The target is small ribosomal subunit protein uS8 from Gammaproteobacteria.

Target sequence: MSMQDPISDMISRVKNAQSRGHKEVLFNSSKIKLGICKVLESKGYIKQVEVIGEKPKEEIKVILKYFEDAPVIKEFNRASKPGLRKYFSFDQIPLVKGGLGTAIMTTSKGIISSDQAKKEKLGGELICTVF

Starting minibinder: GELSPEEIIRRFRKAVKRIAKGEPEPALQTAARLSVLAARSGEVAEERREIMRELPPDSEGRDRFRELLWRQYEKEYQ

Predicted complex (target, then binder):
């Protein structure tokens, strides 16, 4: 997987694991990856996230969520890329599926959902979207 | 013809309250449909979000609602 975009790599690993019905998925830890996963957990897209191991070998373990044998995550897409960053003010953050999904943002206060960013009036970079 | 955004929200709140009382599949289906209509309106996005916070904590019911929401979204945008 491309080392130029670790977030795209994480997204691919999650989607592949879900398509195969796996209970969990592991990947190398980073602050951004963990932040994204915590938003997924708080929004109910994954069952649980935890960090395992010790530095420098820390990994993130995500417990995937299914309902009636179908993945709970229906779409999980990279938005901002190293070569094409996408920044928005809090009132211009794009809606995911008309507001039914969630955009995940990097802001001055960390990695948060678009709902939280709008509430706190924080702009930032649109990392990815989930539905 | 079409329901006004205000009427959509009123009915959506009522459906969510039925779900909270343990009403089964019909209330979930109604809530999913009205949630998609509210999202398409755009005028009541904050009201829709407020109502969504009132959905019951039952993990299975919320997962079922998410699945119905997705299916309804597919219908509206197919």
């Amino acid at each position: 997987m491309s080392m130029q975009d670790p977030i795209s790599d994480m997204i691919s690993r999650v989607k592949n694991a879900q398509s195969r019905g796996h209970k969990e998925v592991l990947f190398n830890s980073s602050k951004i990856k963990l932040g994204i996963c915590k938003v997924l957990e708080s929004k109910g897209y994954i069952k649980q996230v935890e960090v395992i191991g010790e530095k420098p070998k820390e990994e993130i373990k995500v417990i995937l969520k299914y309902f009636e044998d179908a993945p709970v995550i229906k779409e999980f897409n990279r938005a901002s890329k190293p070569g094409l960053r996408k920044y928005f003010s809090f009132d211009q953050i794009p809606l995911v599926k008309g507001g039914l999904g969630t955009a995940i943002m990097t802001t001055s206060k960390g990695i948060i959902s678009s709902d939280q960013a709008k509430k706190e009036k924080l702009g930032g970079e649109l990392i990815c979207t989930v539905f | 013809g079409e329901l006004s955004p205000e009427e959509i929200i009123r009915r959506f709140r009522k459906a969510v309250k039925r779900i909270a009382k343990g009403e089964p599949e019909p209330a979930l289906q109604t809530a999913a449909r009205l949630s998609v209509l509210a999202a398409r309106s755009g005028e009541v996005a904050e009201e829709r979000r407020e109502i969504m916070r009132e959905l019951p904590p039952d993990s299975e019911g919320r997962d079922r609602f998410r699945e119905l929401l997705w299916r309804q979204y597919e219908k509206e945008y197919q």

All structures here are predicted, and each verdict on binding is computed from them rather than measured.

## Step 1

Ser35→Val/Glu60→Phe/Asp63→Trp in the binder is predicted to impair binding, so the starting design remains the parent. Asp63, on helix 4, forms a salt bridge with target Lys65 and lies against target Phe67, while the other two residues only graze the surface. Tryptophan cannot replace that charge pair, a plausible cost, although the variant has no reliable placement to inspect.

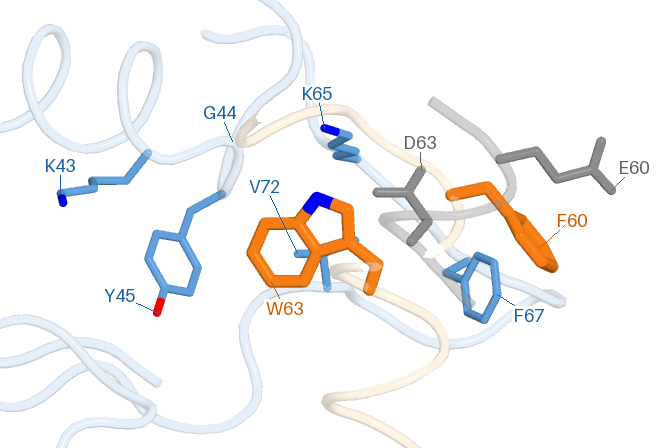
Asp63→Trp and Glu60→Phe near target Tyr45, Lys65 and Phe67, with old side chains gray, new ones orange and target residues blue. In every panel, a dashed line is a polar contact in that particular model; a bond that most other predictions lack is treated as absent in the text.

## Step 2

With Arg62→Phe/Arg66→Met, the modelled interface deteriorates and the parent is kept. Both sit on helix 4, but only Arg66 steadily engages the target, hydrogen-bonding to its Lys43 backbone and resting on its Tyr45. Methionine offers a long side chain without hydrogen-bond donors, which may explain why the binding mode becomes uncertain.

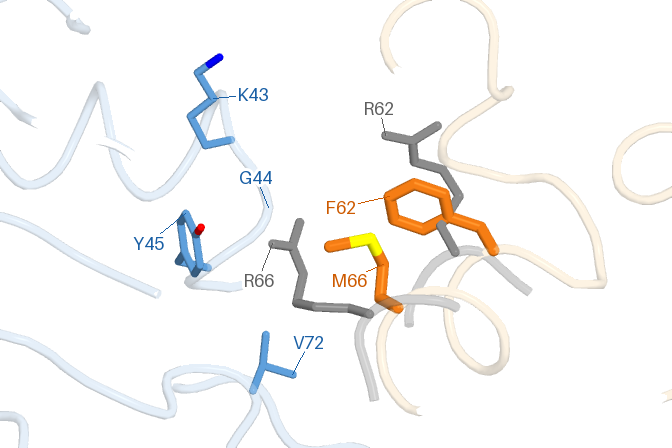
Arg66→Met and Arg62→Phe superposed on the parent's pose, near target Lys43, Gly44 and Tyr45.

## Step 3

Glu2→Pro/Leu37→Gln/Ser41→His greatly improves the modelled interface and becomes the parent. None of these residues, two in loops and one on helix 2, holds a target contact before or after. Elsewhere, binder Ala45 settles against target Leu95, and a like-charge approach between binder Arg49 and target Lys118 gives way to another between binder Arg53 and target Lys119. The benefit seems indirect and cannot be assigned to one substitution.

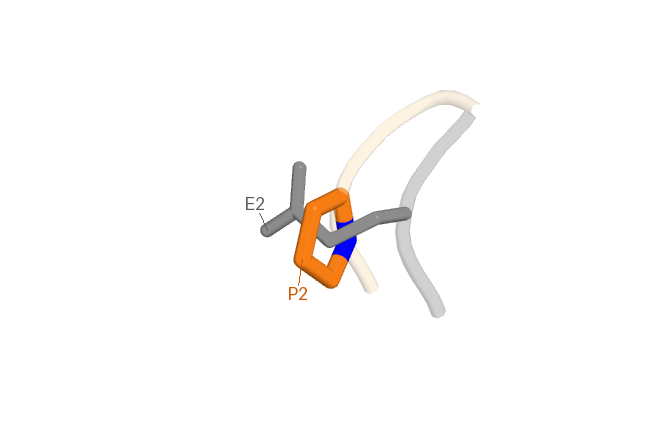
Glu2→Pro, with no target residue close enough to draw.

## Step 4

Arg48→Leu/Glu67→Ala is predicted to impair binding severely and is discarded. On helix 3, position 48 loses its hydrogen bond to the backbone of target Gly99. On helix 4, Ala67 still meets target Phe67 but lacks glutamate's salt bridge to target Lys74. Other helix 3 contacts are reshuffled too, so the cost of either lost polar interaction is unclear.

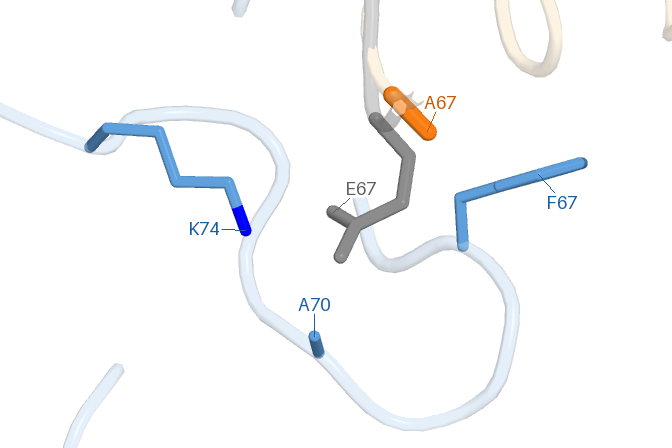
Glu67→Ala beside target Phe67, Ala70 and Lys74.

## Step 5

The substitutions Pro24→Asp/Arg62→Phe improve the modelled interface and are carried forward. Loop position 24 has no stable target contact, Phe62 merely brushes target Lys43, and binder Arg66 loses its bond to that residue's backbone. These contacts do not readily explain the gain. Since Phe62 is tolerated here, Arg66→Met becomes the likelier cause of the decline in step 2.

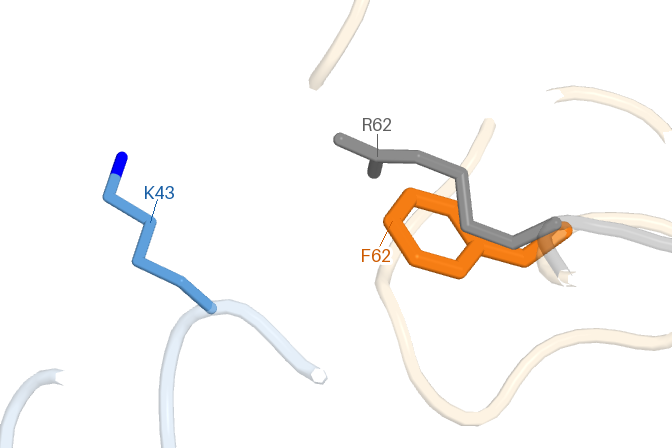
Arg62→Phe beside target Lys43.

## Step 6

After Lys14→Glu/Glu67→Ala, the modelled interface deteriorates sharply, and the parent stands. Alanine again forfeits the bridge to target Lys74, while binder Pro57 gains a backbone hydrogen bond to target Lys65. Position 14, on helix 1, makes no lasting target contact, but reversing its charge could affect the binder's own fold. Either substitution may contribute.

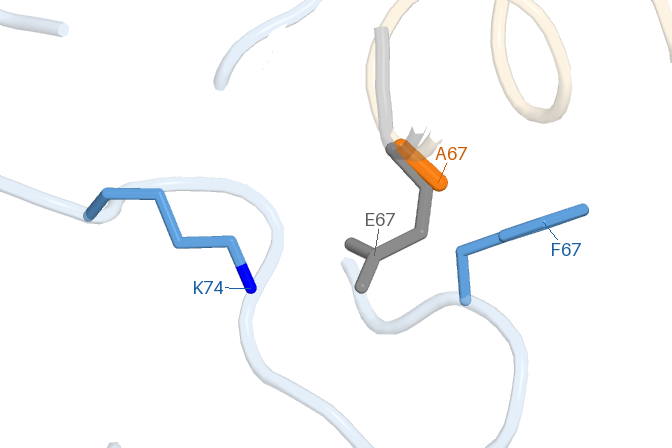
Glu67→Ala with target Phe67 and Lys74.

## Step 7

Val36→Glu/Ala39→Ser is predicted to impair binding greatly and is not retained. In the parent's helix 2, Ala39 fits against target Gly98 and Leu100, and Val36 lightly touches the same leucine. The variant cannot be placed with confidence, perhaps because polar groups are costly to strip of water beside this nonpolar patch.

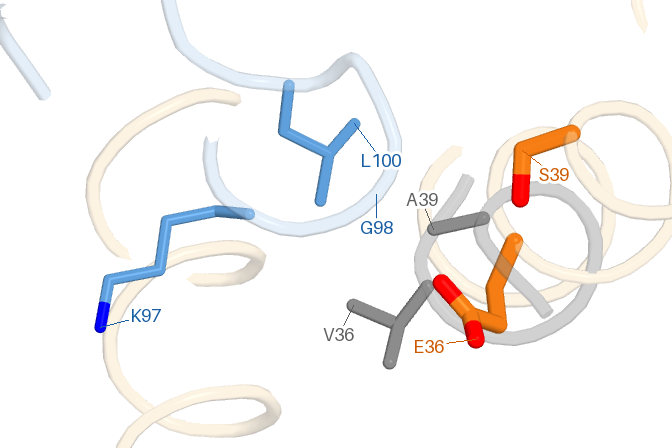
Ala39→Ser and Val36→Glu near target Lys97, Gly98 and Leu100.

## Step 8

Ala39→Leu/Trp70→Glu/Tyr73→Ile causes a large deterioration in the modelled interface, leaving the parent in place. On helix 4, Trp70 lies against target Lys74 and Phe131, and Tyr73 against target Lys97 and Phe131. Broad rings suit both a phenyl group and the hydrocarbon stems of lysines, so their removal is a likely cause. The variant adopts another pose, in which none of the three positions keeps steady contact.

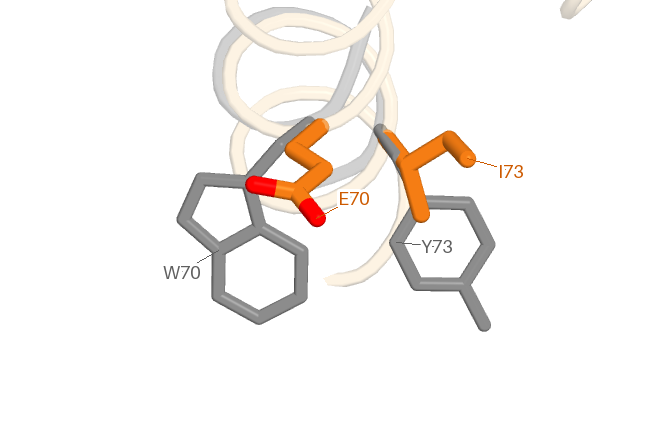
Tyr73→Ile and Trp70→Glu, with the parent superposed on the new pose and no target residue near enough to draw.

## Step 9

Predicted binding is strongly impaired by Arg53→His/Leu69→Pro, and both are dropped. His53, on helix 3, removes the like-charge approach to target Lys119, which ought to help. However, position 69 trades packing against target Leu100 for a faint touch on target Gly98 as the binder changes pose. Proline lacks a backbone amide hydrogen and probably also distorts helix 4.

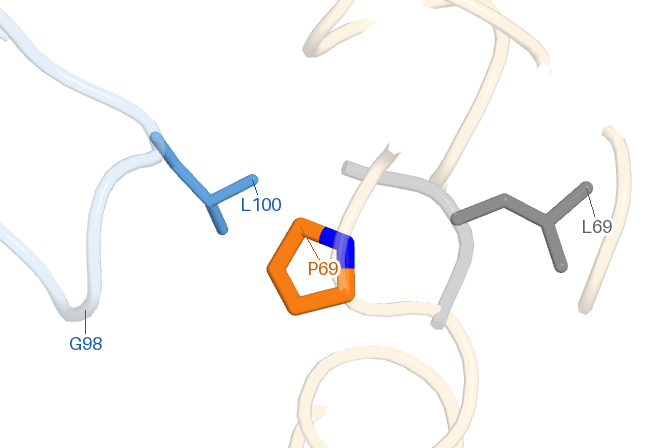
Leu69→Pro near target Gly98 and Leu100, with the parent superposed on the new pose.

## Step 10

With Ala39→Leu/Arg48→Lys, the modelled interface deteriorates, so the parent is unchanged. Leu39 meets the same target residues as alanine, Gly98 and Leu100, gaining no partner for its bulk. Lys48 preserves the charge but loses the hydrogen bond to target Gly99 and only skims target Leu100. Crowding at 39 or the loss of arginine's reach and shape could be responsible.

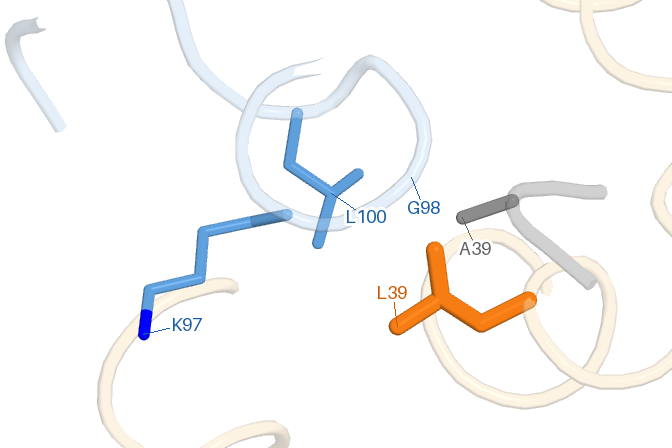
Ala39→Leu beside target Lys97, Gly98 and Leu100.

## Step 11

Lys17→Glu/Gly42→Pro is predicted to improve binding and becomes the parent. Position 17, on helix 1, has no steady partner, and Pro42 touches target Leu95 as lightly as glycine does. Binder Arg66 exchanges a hydrogen bond to target Tyr45 for one to the target's Lys43 backbone, while binder Arg48 loses its bond to target Gly99. Proline may stiffen the start of helix 3, but the contacts leave the gain unexplained.

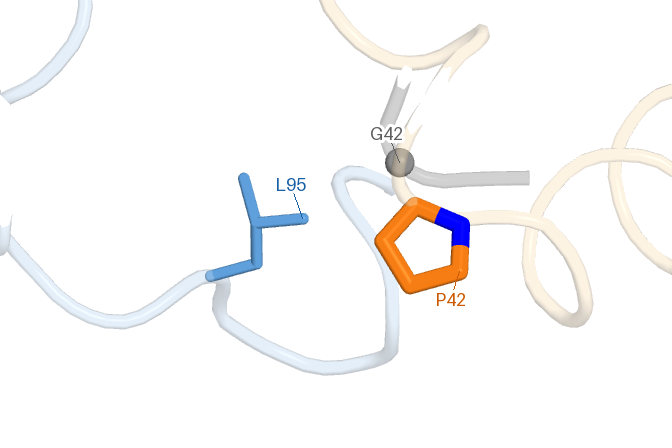
Gly42→Pro beside target Leu95.

## Step 12

Phe12→Leu/Arg48→Leu impairs predicted binding and is set aside. Leu48 actually packs against target Gly99 and Leu100, which arginine now only grazes, and binder Arg53 gains a salt bridge to target Asp115. Binder Arg66 switches its hydrogen bond from target Lys43 back to Tyr45. These changes offer no clear explanation; Phe12, off the interface on helix 1, may support the fold.

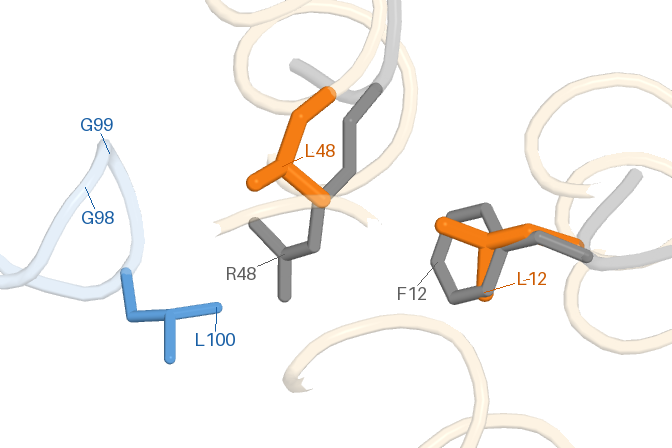
Arg48→Leu and Phe12→Leu, shown with target Gly98, Gly99 and Leu100.

## Step 13

The pair Trp70→Tyr/Tyr73→Glu makes the modelled interface deteriorate steeply, and the parent stays. The binder shifts pose, and both positions leave target Phe131 and their lysine partners, breaking Tyr73's hydrogen bond to target Lys97. As in step 8, losing broad aromatic packing seems costly: a smaller ring and a potential charge partner for lysine do not together replace it.

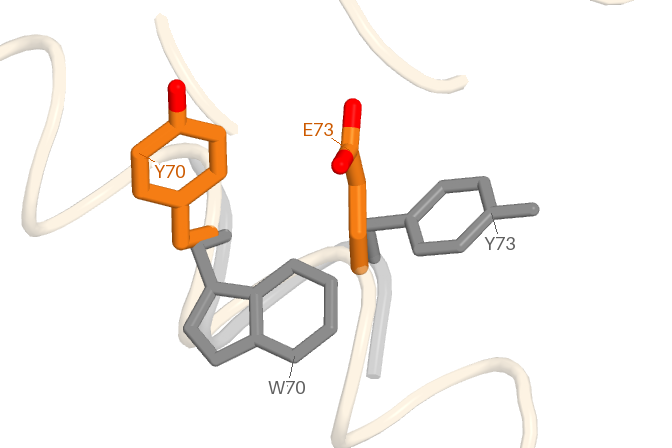
Tyr73→Glu and Trp70→Tyr, with the parent overlaid on the new pose and no target residue within drawing range.

## Step 14

Glu46→Ala/Glu67→Ala leaves predicted binding about the same and is not adopted. Position 46, on helix 3, has no stable contact either way. Ala67 once more keeps target Phe67 and loses target Lys74. That salt bridge appears dispensable here, suggesting that the large losses in steps 4 and 6 depend on the accompanying substitutions or the earlier parents.

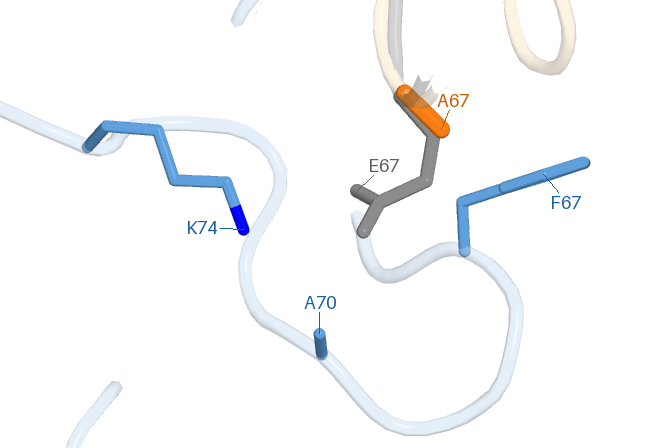
Glu67→Ala near target Phe67, Ala70 and Lys74.

## Step 15

Arg48→Leu/Arg66→Met is predicted to impair binding heavily and is rejected. The parent's Arg48 makes only glancing contacts, whereas Arg66 hydrogen-bonds to the backbones of target Lys43 and Gly44 and lies on target Tyr45. As in step 2, a Met66 variant finds no dependable pose. This suggests a need for arginine's donors, although Leu48 may add to the damage.

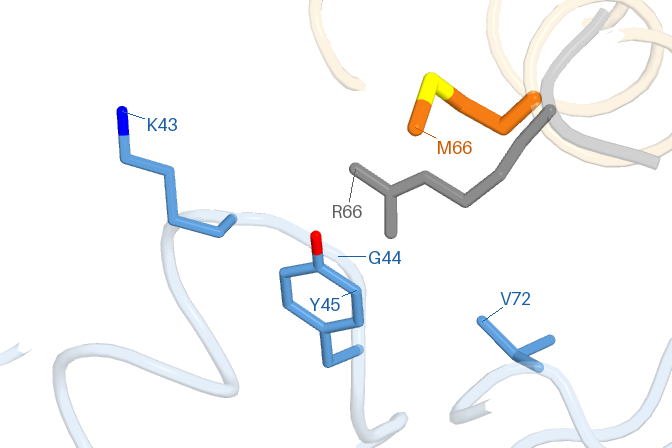
Arg66→Met superposed on the parent's pose, near target Lys43, Gly44 and Tyr45.

## Step 16

With Glu67→Ile/Tyr73→Leu, the modelled interface deteriorates greatly, and the parent is retained. The variant's placement is uncertain. Isoleucine cannot bridge to target Lys74, and leucine lacks the ring and hydroxyl that tyrosine offers target Phe131 and Lys97. Since step 14 tolerates losing the bridge, Tyr73 is the likelier loss, though isoleucine may bring its own penalty.

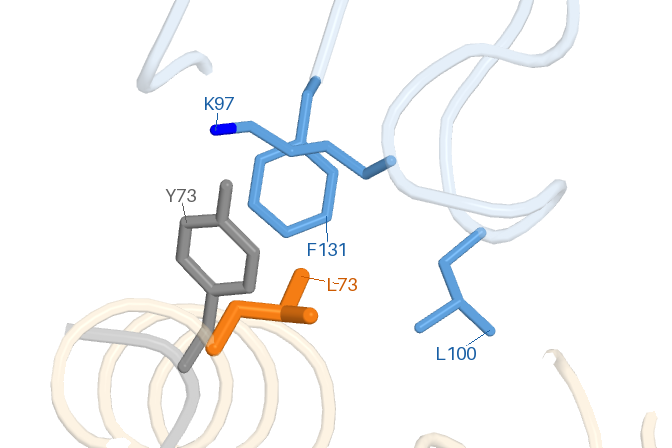
Tyr73→Leu near target Lys97, Leu100 and Phe131.

## The resulting design

The best design arises in step 11 and is predicted to bind far better than the start. It carries Glu2→Pro/Lys17→Glu/Pro24→Asp/Leu37→Gln/Ser41→His/Gly42→Pro/Arg62→Phe.

Final sequence: GPLSPEEIIRRFRKAVERIAKGEDEPALQTAARLSVQAARHPEVAEERREIMRELPPDSEGFDRFRELLWRQYEKEYQ

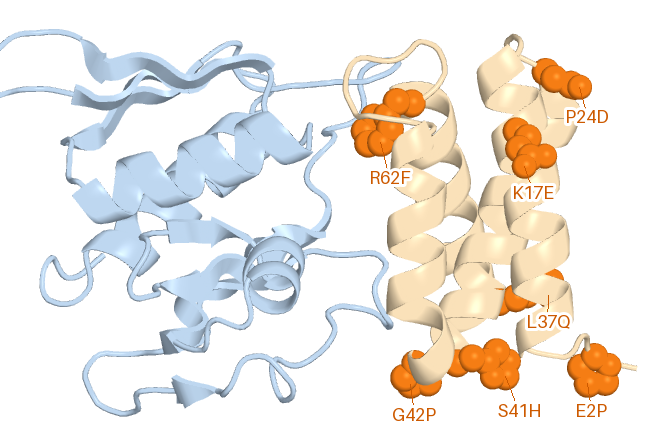
The final complex, with the target pale blue, the binder pale orange and side chains that differ from the start as orange spheres.

The predictions favor an interface carried by binder helix 4. Aromatic Trp70 and Tyr73 cover target Phe131 and the adjoining lysines, Arg66 donates hydrogen bonds to the target backbone at Lys43 and Gly44, and nonpolar Leu69 joins helix 2's small Ala39 against target Leu100. Complementary charges complete the site: binder Asp63 pairs with target Lys65, and binder Arg64 and Arg71 with target Glu68. Binder Glu67's bridge to target Lys74 seems less essential, while every variant replacing binder Arg48 fares worse.

Because all substitutions come in groups, individual preferences remain inferences. The models disfavor removing the aromatic pair or Arg66, putting proline within helix 4, adding bulk at 39 or 63, and making 36 and 39 polar. The predicted gains all come from keeping the central side chains and changing positions with little or no direct target contact.